# Editing a minibinder against an Enterobacter LuxR-related regulator

The starting binder covers a largely helical surface near the N-terminus of its target, a LuxR C-terminal-related transcriptional regulator from Enterobacter. This surface mixes aromatic and aliphatic side chains with glutamines that can form hydrogen bonds.

Target sequence, possibly a single domain: MNEVLIDATNHFLEQQRLFELCKNYQALTRREKQIFELAINGLQNKQIASELGITEITVKVHRTLLNKSNFC

Starting minibinder, 91 residues: SDALAAEFLEKFAQYSKHFNEWAALMRKNAENRAKLYEISKKKNISEDDVKEIDDTFDEIEENSDKIKELAAKMMALPARILELLAALLAQ

On the binder's first helix, F8, F12, Y15, F19 and W22 follow the target from L5 to C22, while the second helix covers target F12 and F19. All structures and binding effects here are computed, not measured, and may be mistaken. Each round edits the current lead, the best design so far.

## Round 1: What does R33H do on the first helix?

Prediction: R33H comes out ahead and becomes the current lead. The arginine only grazes target N67 and N70, whereas histidine rests against target L28. The binder also shifts position, so that its N29 hydrogen-bonds to target Y25 and its L36 and S40 meet target F36. The compact ring may let this stretch of helix settle closer.

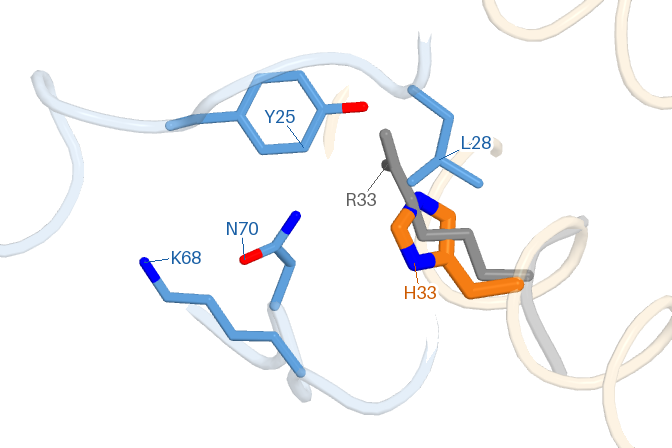
R33H near target Y25, L28, K68 and N70 (blue), with the old side chain in gray, the new one in orange and the old binder overlaid on the new pose. The close-ups each come from a single predicted structure, whose polar contacts are dashed; some don't hold up in repeat predictions, and the text doesn't count them.

## Round 2: How does a larger ring, F19W, fare?

Prediction: F19W leaves the modelled interface about as good as before and is not kept. Tryptophan retains this first-helix position's packing against target Q15 and L18. It adds a hydrogen bond to the Q15 backbone, with no evident benefit.

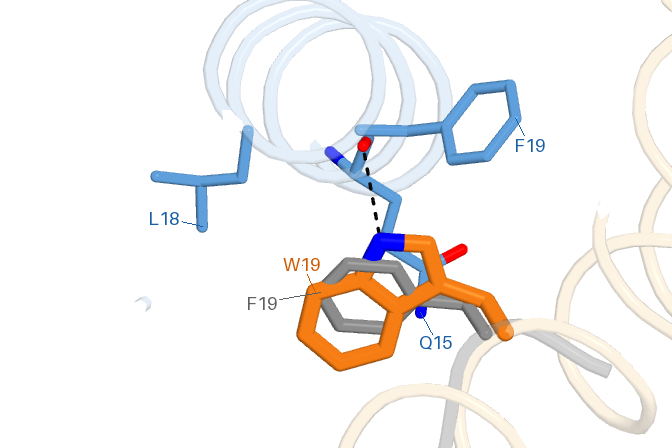
F19W beside target Q15, L18 and F19.

## Round 3: What comes of the longer side chain in A30M?

Prediction: A30M is computed to be neutral, so alanine stays. Both residues reach target F71 from the first helix, and the extra length finds no new partner.

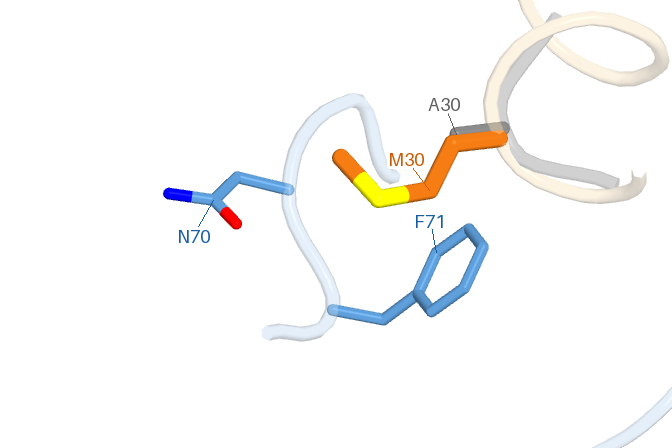
A30M with target N70 and F71.

## Round 4: What happens when F12Q trades a ring for an amide?

Prediction: With F12Q, predicted affinity holds steady, and the current lead stands. Binder F12, on the first helix, lies against target A8, H11 and F12. Glutamine keeps the A8 contact and hydrogen-bonds to H11, which may offset the lost packing.

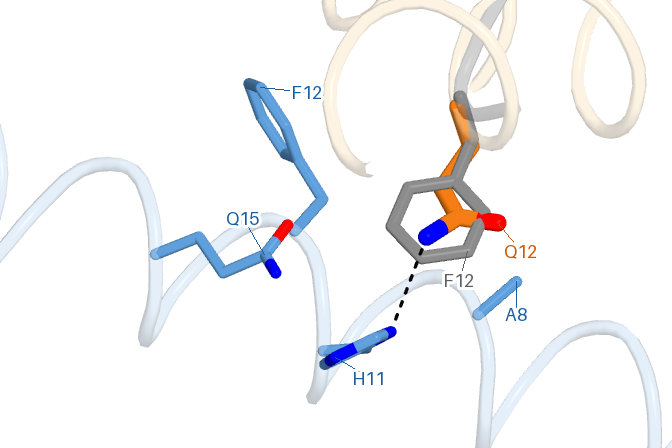
F12Q among target A8, H11, F12 and Q15.

## Round 5: How does the second helix respond to I81Q?

Prediction: I81Q comes out level and is set aside. Glutamine touches target F12 as isoleucine does, plausibly through its methylene groups. Binder F8 and Y15 lose packing against target L5 and Q16, respectively, at little apparent cost.

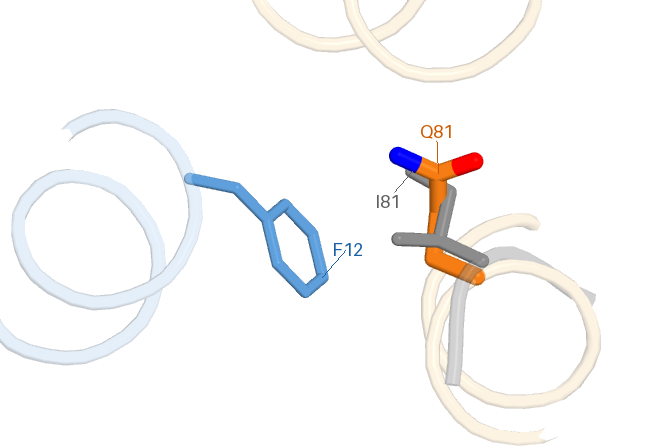
I81Q next to target F12.

## Round 6: What is the effect of the polar edit F19Q?

Prediction: F19Q is computed to be unfavorable. Glutamine touches and hydrogen-bonds to target Q15 but gives up target L18. The new bond seems a poor exchange for nonpolar contact with that leucine.

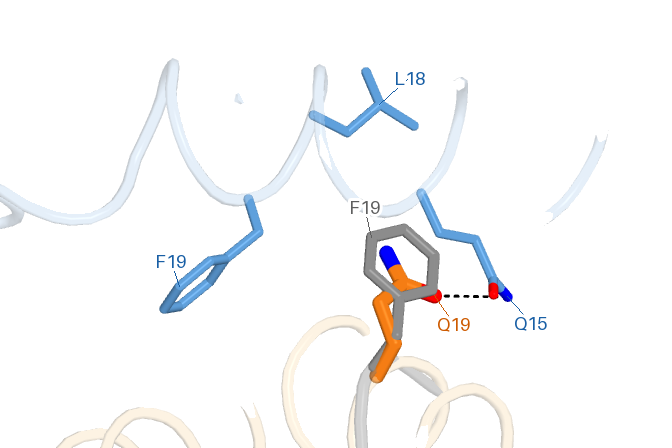
F19Q facing target Q15, L18 and F19.

## Round 7: Where does Y15L leave the design?

Prediction: Y15L puts it behind the current lead. From the first helix, tyrosine spans target F12, Q15 and Q16 and hydrogen-bonds to Q16. Leucine, shorter and without a hydroxyl, keeps only target F12. Binder F12 picks up target Q15, apparently too little to compensate.

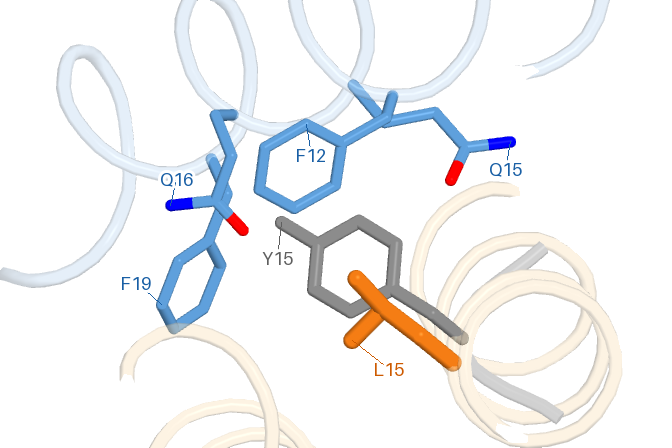
Y15L with target F12, Q15, Q16 and F19.

## Round 8: What does A5F do near the binder's N-terminus?

Prediction: A5F makes little difference to predicted affinity and is not adopted. The ring reaches target V4 as well as L5, and binder L85 and L88 also meet target L5. However, binder F8 loses target T9 and binder L9 loses target L5, so the gains and losses may cancel.

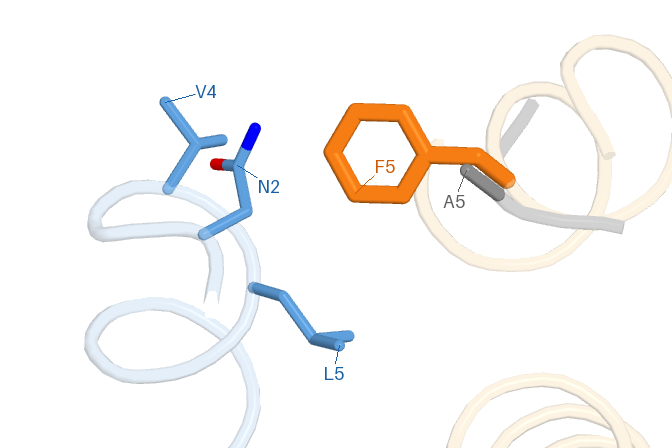
A5F near target N2, V4 and L5.

## Round 9: How does N20T affect the interface?

Prediction: N20T ties with the current lead, which is retained. This first-helix asparagine only brushes target Q15, and threonine has no lasting partner, suggesting a peripheral site. A new contact between binder M26 and target C72 brings no clear advantage.

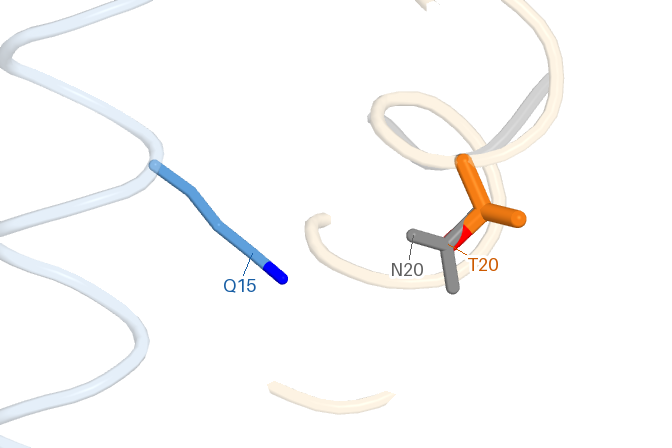
N20T alongside target Q15.

## Round 10: What follows when M26E introduces a charge?

Prediction: The modelled interface deteriorates with M26E. Methionine on the first helix leans against target Y25, which glutamate hardly reaches. The tyrosine also loses its hydrogen bond with binder N29, though it gains one with binder H33. A flexible nonpolar chain probably suits this ring better than a carboxylate does.

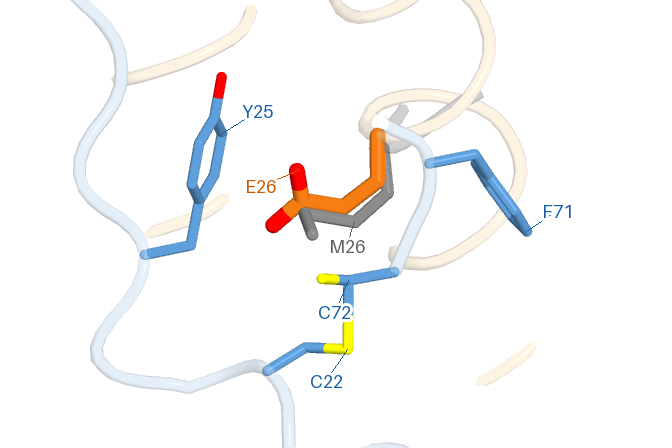
M26E amid target C22, Y25, F71 and C72.

## Round 11: How does the short amide of F19N compare?

Prediction: F19N comes out behind. Asparagine keeps target Q15 but, like glutamine, loses target L18. That loss likely outweighs the contact gained between binder M26 and target C72.

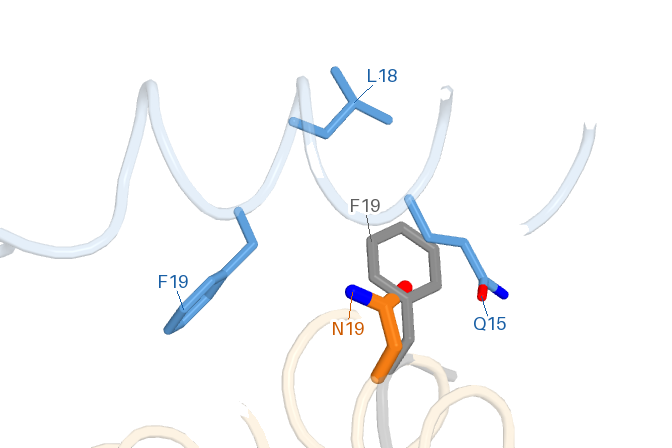
F19N shown with target Q15, L18 and F19.

## Round 12: What changes when N29D turns an amide into an acid?

Prediction: Predicted affinity decreases with N29D. Aspartate still hydrogen-bonds to target Y25 and even packs against it, so the local contacts do not explain the result. Burying a charge may be costly. Farther away, binder D54 loses its salt bridge to target K33, and binder F57 loses target E32.

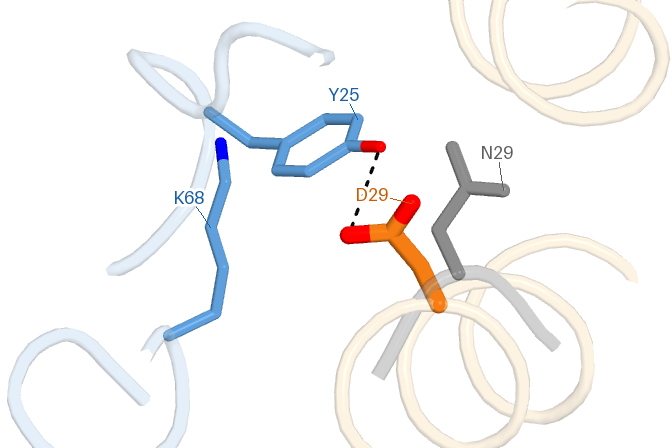
N29D close to target Y25 and K68.

## Round 13: What does the branched side chain of F19V bring?

Prediction: F19V is computed to be unfavorable. Valine touches target Q15 but misses L18, suggesting that this site needs reach as well as nonpolar character. Target L5 also loses binder A5 and L9 while gaining binder L88.

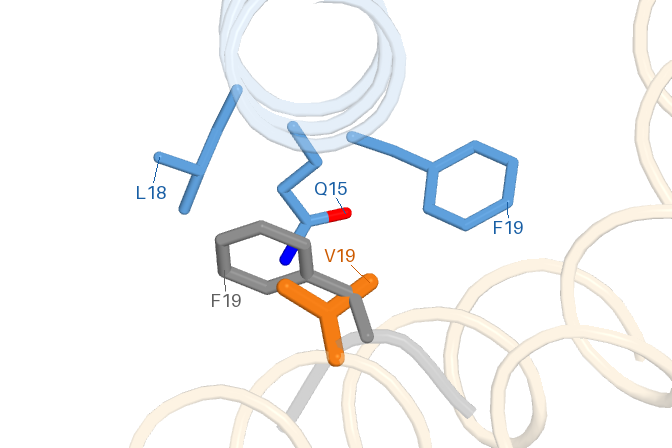
F19V opposite target Q15, L18 and F19.

## Round 14: What results from adding a hydroxyl with F19Y?

Prediction: F19Y comes out even, and phenylalanine stays. Tyrosine preserves the packing against target Q15 and L18. All three aromatic residues tried here reach that leucine and fare alike, while the variants that miss it fall behind.

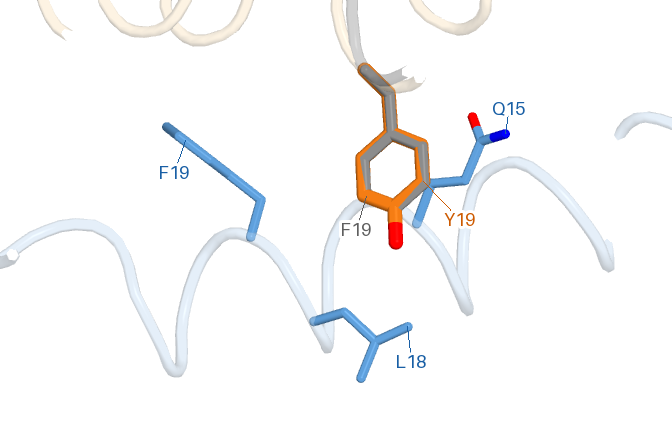
F19Y together with target Q15, L18 and F19.

## Round 15: How does F57T play out on the second helix?

Prediction: Predicted affinity is essentially unchanged by F57T, which is not carried forward. Phenylalanine contacts target L28, E32, K33 and F36, while threonine holds none of them. Binder I60 also loses target L28, and binder D54 loses its salt bridge to target K33.

The contacts do not readily explain the tie. Compensation may come from D54 no longer sitting near the like-charged target E37, binder A30 meeting target S69, and binder H33 packing against and hydrogen-bonding to target Y25.

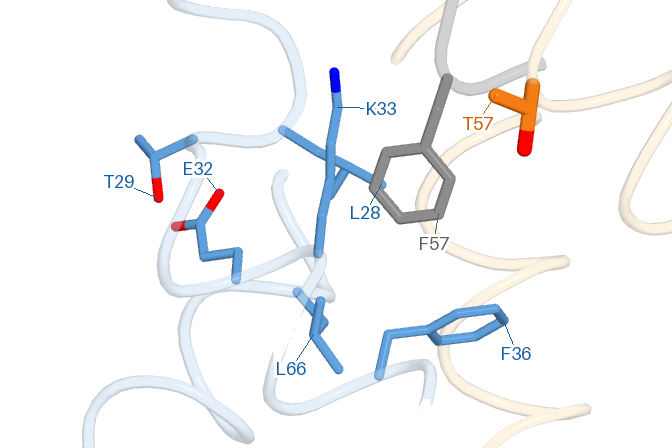
F57T with target L28, T29, E32, K33, F36 and L66.

## Round 16: What does L89V do near the binder's C-terminus?

Prediction: L89V is computed to be neutral, leaving the current lead in place. Leucine only skims target M1, so little seems to be lost when the shorter valine makes no stable contact.

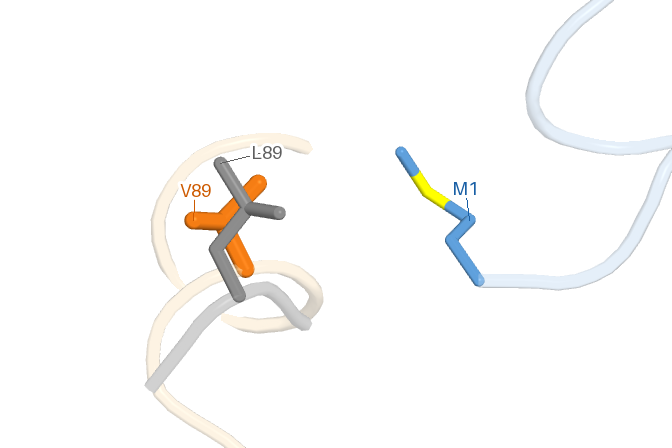
L89V near target M1.

## Round 17: How does the first helix take a proline, N29P?

Prediction: The modelled interface improves, and N29P joins R33H in the current lead. Proline gives up the hydrogen bond to target Y25 and nestles against both Y25 and F71. Binder H33 gains a hydrogen bond to the target K68 backbone, and binder I60 meets target A27. Proline often strains a helix, but here the fit of its nonpolar ring against aromatic side chains may outweigh that cost.

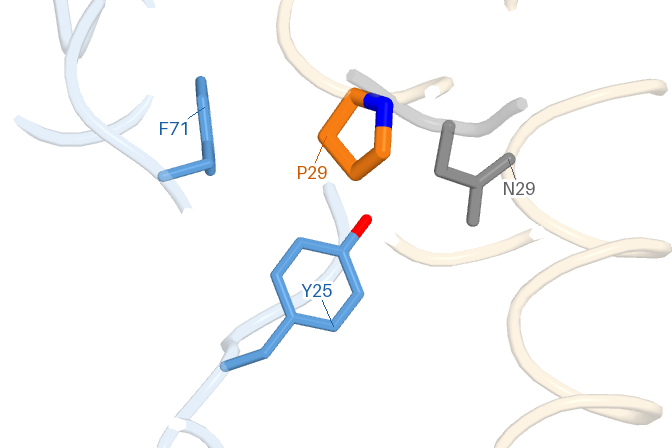
N29P beside target Y25 and F71.

## The final design

The best design overall carries N29P/R33H and comes out far ahead of the start in the prediction.

Final sequence: SDALAAEFLEKFAQYSKHFNEWAALMRKPAENHAKLYEISKKKNISEDDVKEIDDTFDEIEENSDKIKELAAKMMALPARILELLAALLAQ

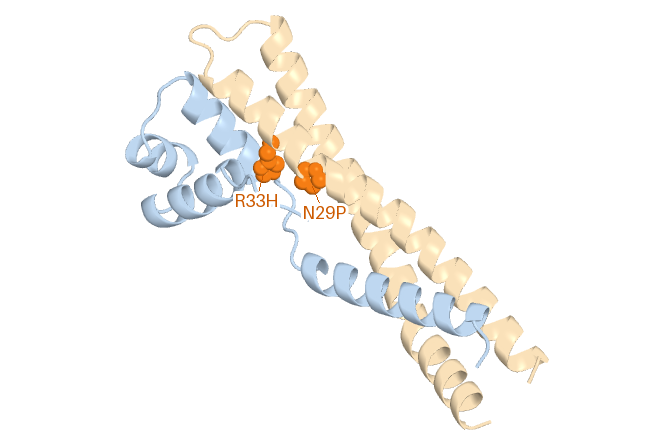
The final complex, with the target in pale blue, the binder in pale orange and the N29P/R33H side chains as orange spheres.

## What this target wants from a binder

Along the target's N-terminal helix, the predictions favor aromatic side chains with reach. At binder position 15, tyrosine covers target F12 and Q15 and hydrogen-bonds to Q16. At position 19, phenylalanine, tyrosine or tryptophan bridges target Q15 and L18.

Around target Y25, L28 and F71, they favor close, uncharged packing: methionine at binder position 26, proline at 29 and histidine at 33. In the final model, that histidine touches target L28 and F71 and hydrogen-bonds to the backbone of target L66 and K68.

The edits to avoid, by these predictions, are acids at binder positions 26 and 29, leucine at 15, and amides or valine at 19. Positions 5, 12, 20, 30, 57, 81 and 89 each tolerate the one alternative tried. An added hydrogen bond or a bulkier side chain does not by itself raise predicted affinity.